The target is a heavy-metal-associated (HMA) domain protein from Magnetovibrionaceae. Its binding site spans one face of a helix, the following loop and strand, and nearby residues that include the N-terminus.

Target sequence: MISDILVLFSAPQSELDMSRAISRLMEIDTSVLAHRKEGSERLLLVKFSPQTVSPNAILQALRGVGFTVSIAGG

Starting nanobody: QVQLQESGGGLVQPGGSLRLSCAASGFTSSIDAYRWYRQAPGEEREFVAFIYSIAGLINYADSVKGRFTISRDNGKNTLYLQMNSLKPEDTAVYFCVAHADFSDPSWGQGTQVTVSS

A model of the two together, with the target as the first chain:
Amino acid sequence: MISDILVLFSAPQSELDMSRAISRLMEIDTSVLAHRKEGSERLLLVKFSPQTVSPNAILQALRGVGFTVSIAGG
Amino acid sequence: QVQLQESGGGLVQPGGSLRLSCAASGFTSSIDAYRWYRQAPGEEREFVAFIYSIAGLINYADSVKGRFTISRDNGKNTLYLQMNSLKPEDTAVYFCVAHADFSDPSWGQGTQVTVSS
């Protein structure tokens, strides 16, 4: 089963910083795929298996490398 | 469902090189990402590298950066891991992992790499 969340960055992220964020997320769990929502500088669509990783773990992974993030729409 | 078959493992001396291959088969419209993982006896699986075409990203675990290179052959649905400057610490079973059609990832059976001192 695959779920998704939208991750909102507090400020616009450069292409390089967004790439760092995506790379970090894809390392924390094999089920994770992430990409910018429609090219956004602030929104990341994250797909994951809730059986192996949680939305909080996703947020904490990004916070651990210096991003200020929350879940959008919720 | 994607089926994955690793090959290219073997015994090599420290400082040597190996190239692992992972052939993907089965019907799929796309493979979104490939990953390599490894597992030494008695240890948990360890991330090695990924390639994620949609985001235009390749990355590596710190322990292999500069020594390993992940690549793919889009025409043959084949994933590679070029391993240079091998160390005894790289001894493990190496697994190819593919994420296709936004489903749970598929795992290969693994190929043994042994770096003997």

Both chains are numbered sequentially, without an antibody numbering scheme. Every structure and outcome here comes from prediction rather than experiment.

Initially, the nanobody's CDR1 reaches the target loop around Thr30, CDR2 covers the helix and the strand around Ala34, and CDR3 touches target Ser31, Leu33 and Lys47. Each trial mutates the nanobody and compares the result with the parent, the best design so far.

## Trial 1: Positions 35 and 50

R35Y/F50L gives a large predicted loss. In the parent, Arg35 of CDR1 hydrogen-bonds to the backbone of target Met26, Thr30 and Val32, while Phe50 of CDR2 rests on target Ser23 and Met26. Tyrosine cannot reproduce arginine's array of donors, and leucine offers less surface. Either could matter, but the variant has no reliable pose to inspect.

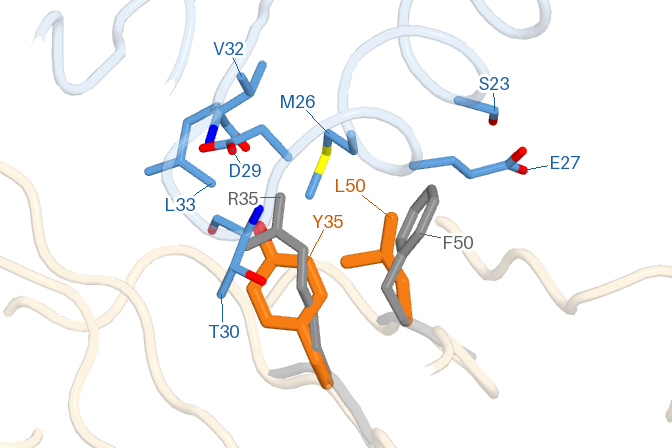
R35Y/F50L laid onto the parent's pose near target Met26, Thr30 and Val32, with old side chains gray, new ones orange and target residues blue. The close-ups each come from a single predicted structure, whose polar contacts are dashed; a bond that most other predictions lack is treated as absent in the text.

## Trial 2: Positions 52 and 55

Y52R/A55L ranks far worse. The parent's Tyr52 in CDR2 lies against target Ile22, Met26, Leu33 and Ala34, and hydrogen-bonds to His35 and the Ala34 backbone. Ala55 has no steady contact. Arginine's charge may suit this largely nonpolar patch poorly, although no convincing complex is predicted.

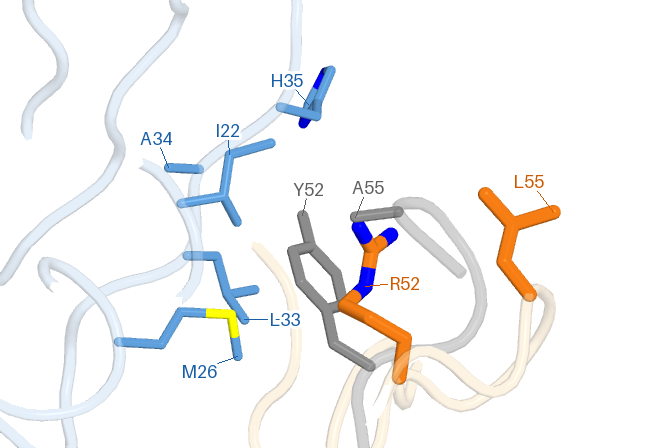
Y52R/A55L superimposed on the parent's pose beside target Ile22, Met26 and His35.

## Trial 3: Positions 52 and 99

With Y52L/H99W, computed binding drops sharply. Leucine cannot make Tyr52's side-chain hydrogen bonds, and tryptophan adds bulk in CDR3 where His99 touches target Ser31 and Leu33. The placement is too uncertain to show which matters more.

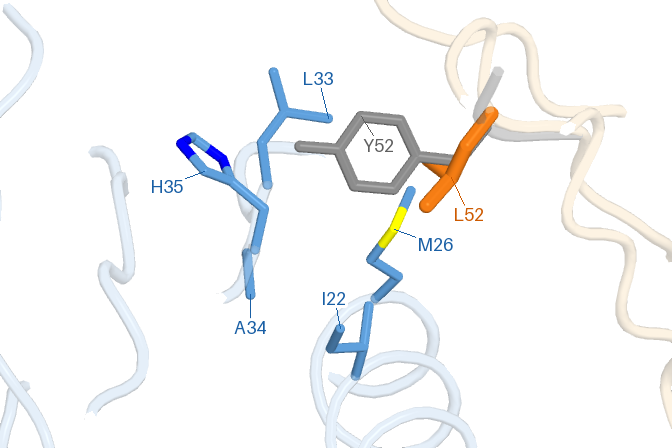
Y52L overlaid on the parent's pose near target Met26, Leu33 and Ala34.

## Trial 4: Positions 50 and 52

F50L/Y52D is predicted to be deleterious. It removes two aromatic rings from target Met26 and may place a carboxylate where shedding water is costly. Without a dependable pose, this remains an inference.

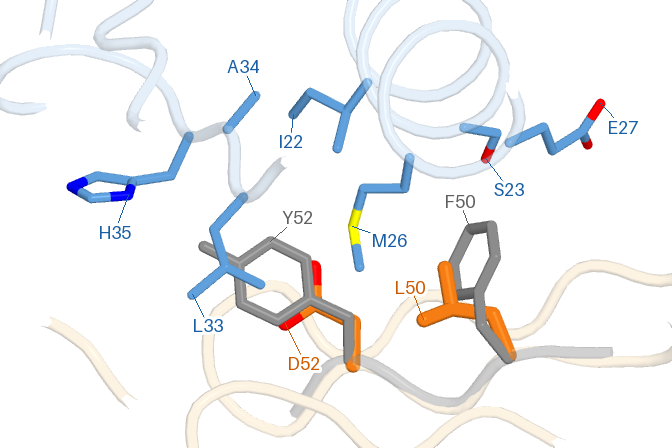
F50L/Y52D laid onto the parent's pose beside target Ser23, Met26 and Ala34.

## Trial 5: Positions 52 and 55

Y52N/A55V yields a predicted gain. Asn52 gives up the ring's broad packing but keeps a hydrogen bond to the target's Ala34 backbone, and Val55 reaches target His35. Elsewhere, nanobody Ile54 meets target Leu33, and Arg35 adds a bond to the backbone of target Asp29. A smaller residue at 52 may let its neighbors settle closer. Both mutations are carried forward.

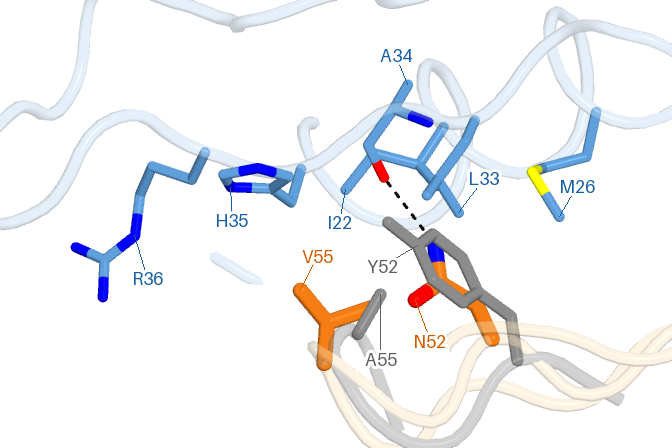
Y52N/A55V beside target Ala34 and His35.

## Trial 6: Positions 99 and 102

Computed binding goes up substantially with H99Q/F102W. In this parent, His99 hydrogen-bonds to the backbone of target Thr30, whereas Gln99 bonds to that of Ser31. Phe102 touches only target Lys47, but Trp102 spreads across Ile2, Asp4 and Lys47. The larger ring plausibly covers more of these side chains' nonpolar parts. Although Arg35 loses its packing against target Met26, the pair joins the parent.

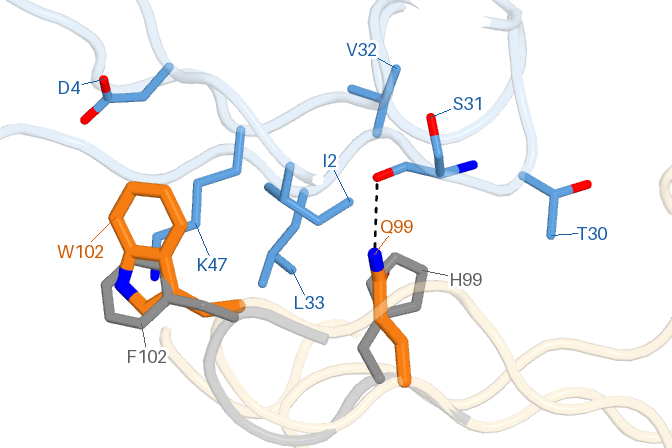
H99Q/F102W with target Ile2, Asp4, Ser31 and Lys47.

## Trial 7: Positions 102 and 104

W102F/D104N ranks worse. Phe102 holds none of tryptophan's contacts steadily. Asp104 in CDR3 hydrogen-bonds to the backbone of target Met1, while Asn104 only grazes Met1, Ile2 and Ser49. Framework Tyr37 also loses a bond to target Thr30. Both mutations appear to loosen the hold on the target's N-terminus.

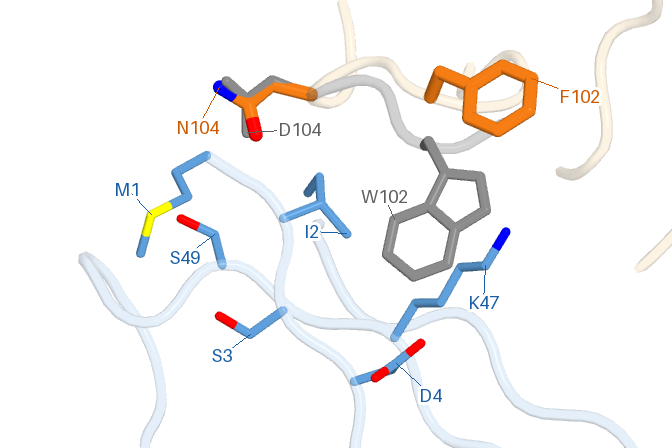
W102F/D104N near target Met1, Ile2, Asp4 and Lys47.

## Trial 8: Positions 52 and 103

A large predicted loss follows N52F/S103N. Phe52 touches target Ile22, Met26, Leu33, Ala34 and His35, but cannot make Asn52's hydrogen bond. Its neighbors Ile54 and Val55 lose contact with target Leu33 and His35, respectively, suggesting that the ring displaces them. Position 103 in CDR3 only brushes target Ile2 with either residue.

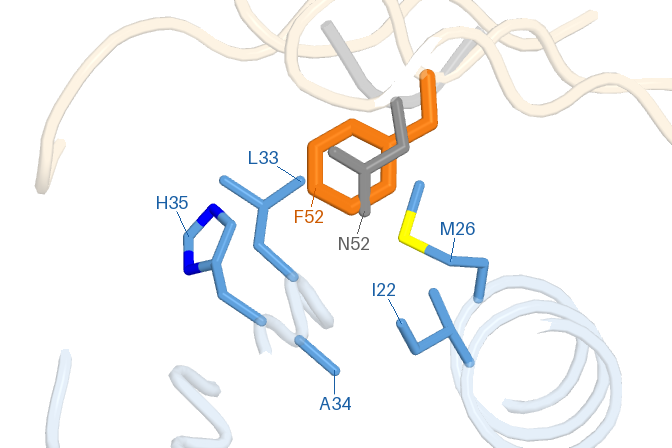
N52F among target Ile22, Met26, Leu33, Ala34 and His35.

## Trial 9: Positions 55 and 104

V55A/D104L is predicted to be beneficial. The restored Ala55 touches target Ile22 instead of His35, and Ile54 loses its contact with target Leu33. Leu104 trades aspartate's bond to the target's Met1 backbone for packing against Ile2. Pairing two aliphatic side chains may be worth more than that hydrogen bond, though the mutations are not tested separately. This variant becomes the parent.

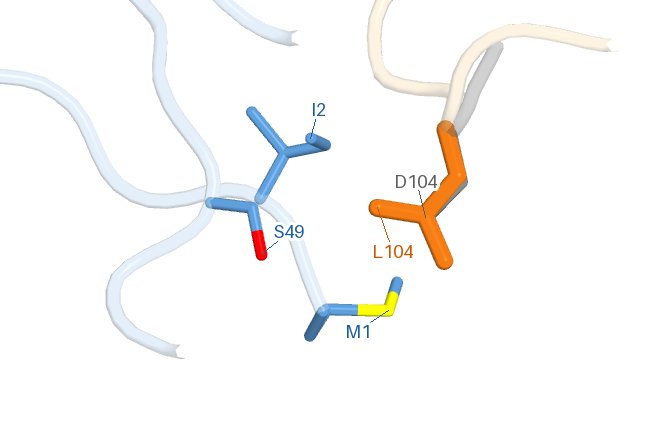
D104L beside target Met1, Ile2 and Ser49.

## Trial 10: Positions 52 and 102

N52Y/W102F, which restores two starting residues, ranks much worse. Tyr52 regains broad packing and keeps the bond to target Ala34, but nanobody Asp32, Ala55 and Asn59 each lose an interaction. Phe102 reaches target Ile2 and Lys47 but misses Asp4. Extra contact at 52 seems not to compensate for what is given up elsewhere.

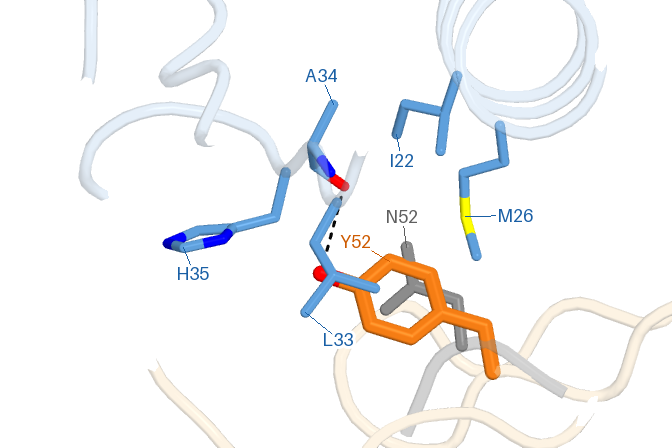
N52Y against target Ile22, Met26, Leu33 and Ala34.

## Trial 11: Positions 32 and 35

Computed binding falls steeply with D32F/R35V. Phenylalanine adds bulk in CDR1 where Asp32 touches target Leu33, and valine has no side-chain donors to replace Arg35's backbone bonds. As in trial 1, no credible pose emerges, which suggests that arginine anchors the target loop, although both trials include another mutation.

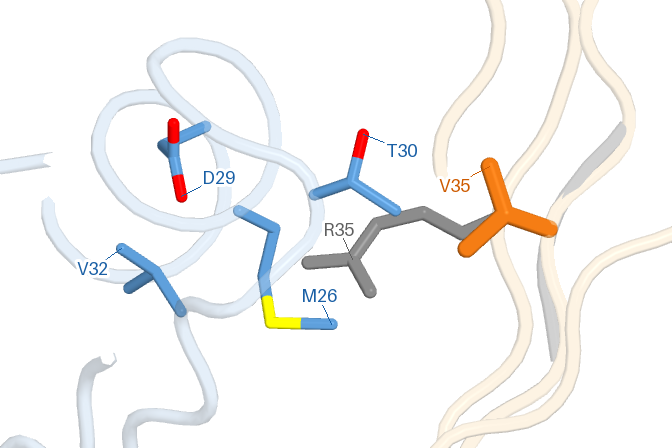
R35V placed on the parent's pose near target Met26, Thr30 and Val32.

## Trial 12: Positions 50 and 55

F50Y/A55E produces a predicted loss. Tyr50 keeps phenylalanine's packing and adds a hydrogen bond to target Ser23. Glu55 still touches target Ile22, reaches His35, and forms a salt bridge and a backbone hydrogen bond with Arg36. These added contacts do not explain the result, though stripping water from the new polar groups may carry a cost.

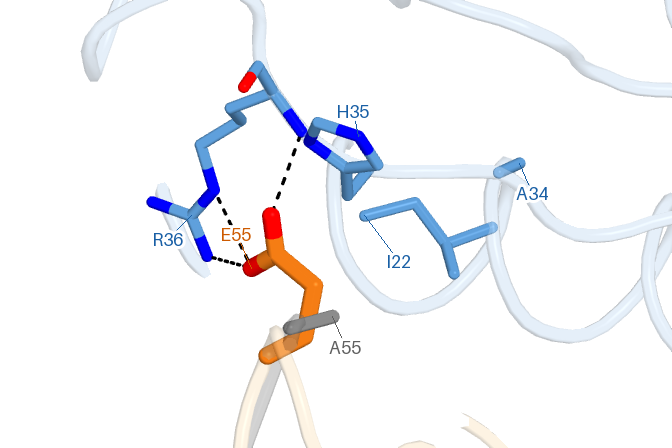
A55E with target Ile22, His35 and Arg36.

## Trial 13: Positions 52 and 54

N52V/I54L is predicted to be strongly deleterious. The parent's Asn52 rests on target Met26 and bonds to the Ala34 backbone, whereas Val52 merely skims Met26. Leu54 fails to keep isoleucine's contact with target His35, and Ala55 leaves target Ile22. Much of CDR2's hold on the strand appears to slip.

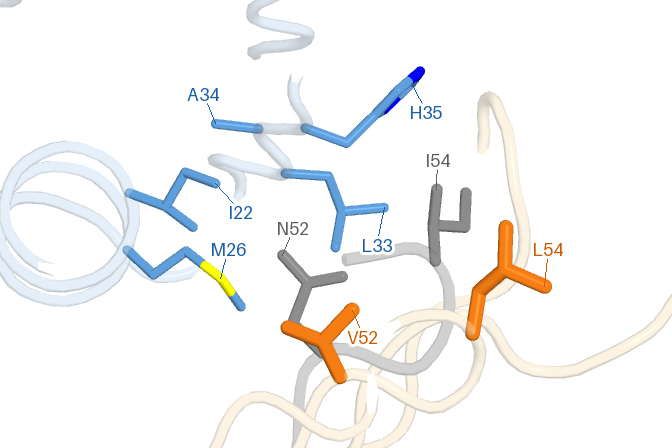
N52V/I54L near target Met26, Ala34 and His35.

## Trial 14: Positions 32 and 52

D32P/N52S is predicted to be roughly neutral, so the parent stays. Pro32 touches target Leu33 as aspartate does. Ser52 lacks the bond to target Ala34 and hardly reaches Met26, but Ile54 and Gln99 gain contact with target Leu33, and Arg35 bonds to the target's Asp29 backbone. The Ala34 bond thus seems dispensable when a small polar residue occupies 52 and other contacts compensate.

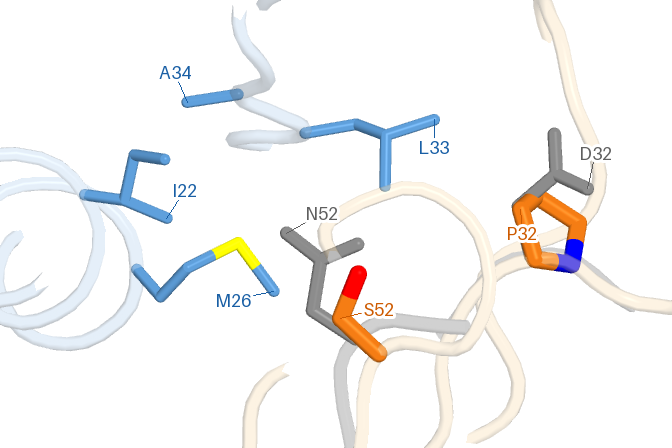
D32P/N52S beside target Met26, Leu33 and Ala34.

## Trial 15: Positions 52 and 103

With N52Y/S103L, computed binding goes down. Tyr52 again packs widely and bonds to target Ala34, while Asp32 loses target Leu33 and Asn59 switches its hydrogen bond from target Ser23 to Glu27. Leu103, like serine, scarcely touches target Ile2. Because Trp102 is retained here, the result strengthens the inference that tyrosine fits less well than asparagine.

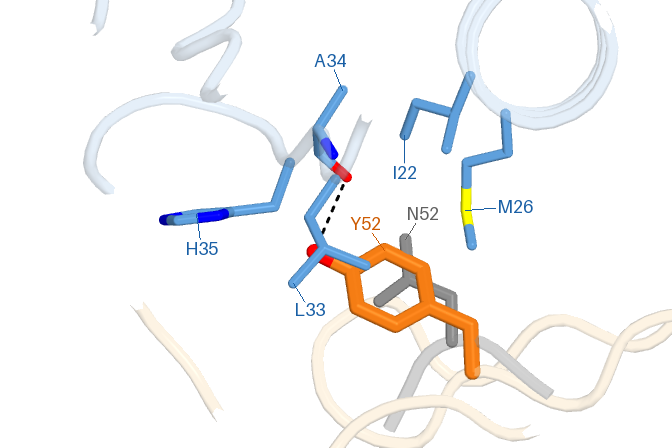
N52Y next to target Ile22, Met26, Leu33 and Ala34.

## Trial 16: Positions 50 and 52

F50L/N52Q ranks far below the parent. Gln52 preserves asparagine's contacts, but Leu50 touches only target Met26 and loses Ser23. Ala55's contact with target Ile22 and Asn59's bond to Ser23 also disappear. Either the missing ring or the longer amide could unsettle CDR2 on the helix.

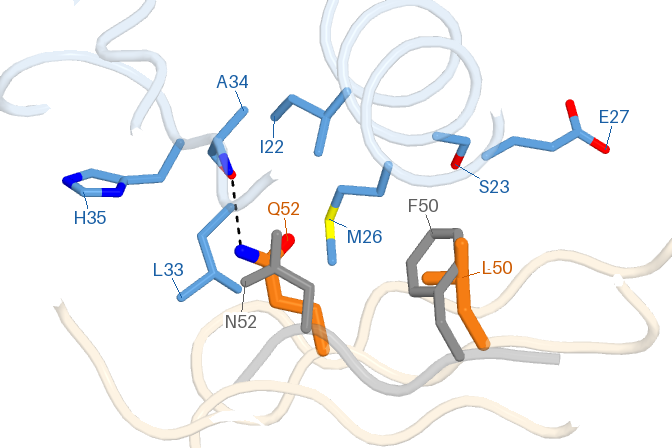
F50L/N52Q near target Ser23, Met26 and Ala34.

## Trial 17: Positions 102 and 103

W102F/S103F brings a predicted loss. Phe102 makes no lasting contact where tryptophan covers target Ile2, Asp4 and Lys47, and Phe103 is as marginal to the interface as serine. Together with trials 7 and 10, this points to a preference for the larger ring at 102.

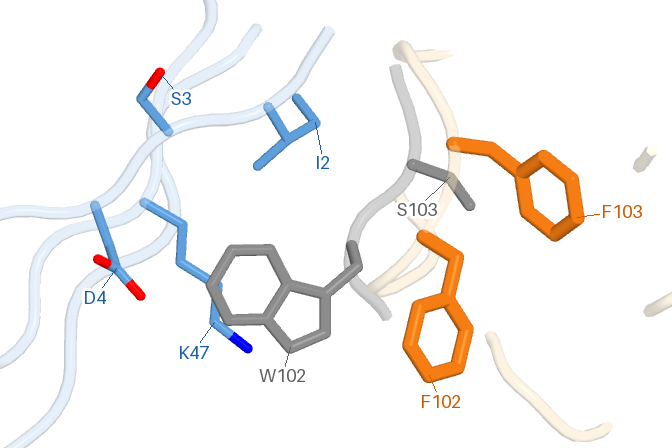
W102F/S103F beside target Ile2, Asp4 and Lys47.

## Trial 18: Positions 55 and 99

A55S/Q99Y sends computed binding sharply down. Serine adds a hydroxyl where Ala55 touches target Ile22, and tyrosine replaces the glutamine bonded to the target's Ser31 backbone. The variant cannot be placed with confidence. Tryptophan at 99 accompanies a similar result in trial 3, hinting that large rings fit poorly there.

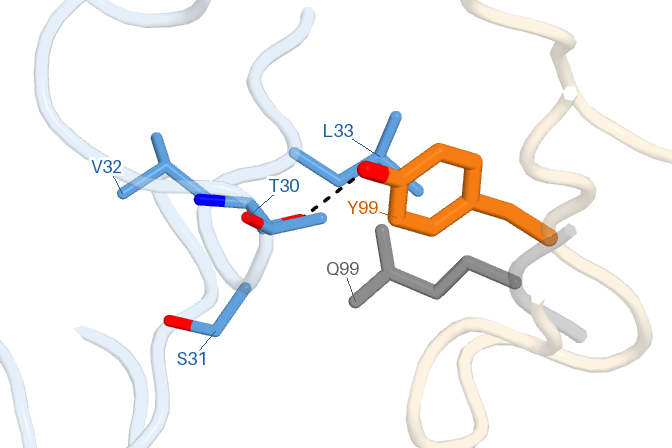
Q99Y superimposed on the parent's pose near target Thr30, Ser31 and Leu33.

## The resulting design

The best design comes from trial 9 and carries Y52N/H99Q/F102W/D104L, with position 55 back to alanine. It ranks far better than the starting nanobody, and its interface is confidently predicted.

Final sequence: QVQLQESGGGLVQPGGSLRLSCAASGFTSSIDAYRWYRQAPGEEREFVAFINSIAGLINYADSVKGRFTISRDNGKNTLYLQMNSLKPEDTAVYFCVAQADWSLPSWGQGTQVTVSS

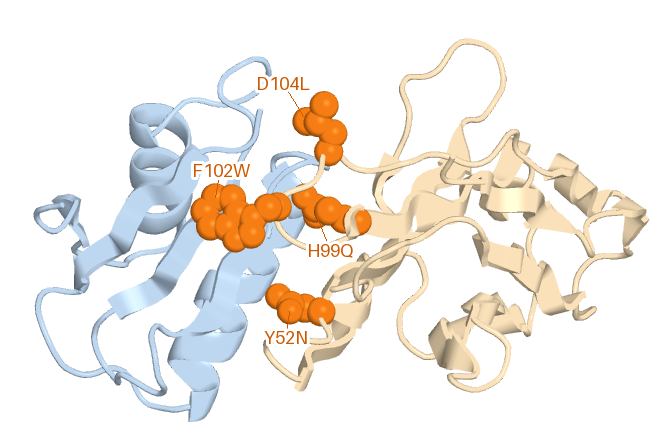
The whole final complex, with the target pale blue, the nanobody pale orange and side chains that differ from the start as orange spheres.

## What the target wants

Since every trial pairs two mutations, single-position preferences are inferences. At the target's central loop, the predictions favor a nanobody with Arg35 bonding to the backbone of Met26, Thr30 and Val32, and Gln99 bonding to that of Ser31. Nanobody Tyr37, Pro105 and Trp107 surround target Thr30.

Along the helix and strand, they favor Phe50 over target Ser23 and Met26, Ile54 against His35, and a small, uncharged polar residue at 52, asparagine or possibly serine. Alanine suffices at 55, with Leu57 and Asn59 also contacting the helix.

Near the target's N-terminus, they favor Trp102 across Ile2, Asp4 and Lys47, with leucine at 104 against Ile2. Nanobody Asp101 adds a salt bridge to target Lys47, while position 103 contributes little contact.

The predictions argue against replacing Arg35, Phe50 or Trp102, placing large rings at 99, or using bulky, charged or purely nonpolar residues at 52. Added contacts at one position are no guarantee of a predicted gain, especially when neighboring residues lose theirs.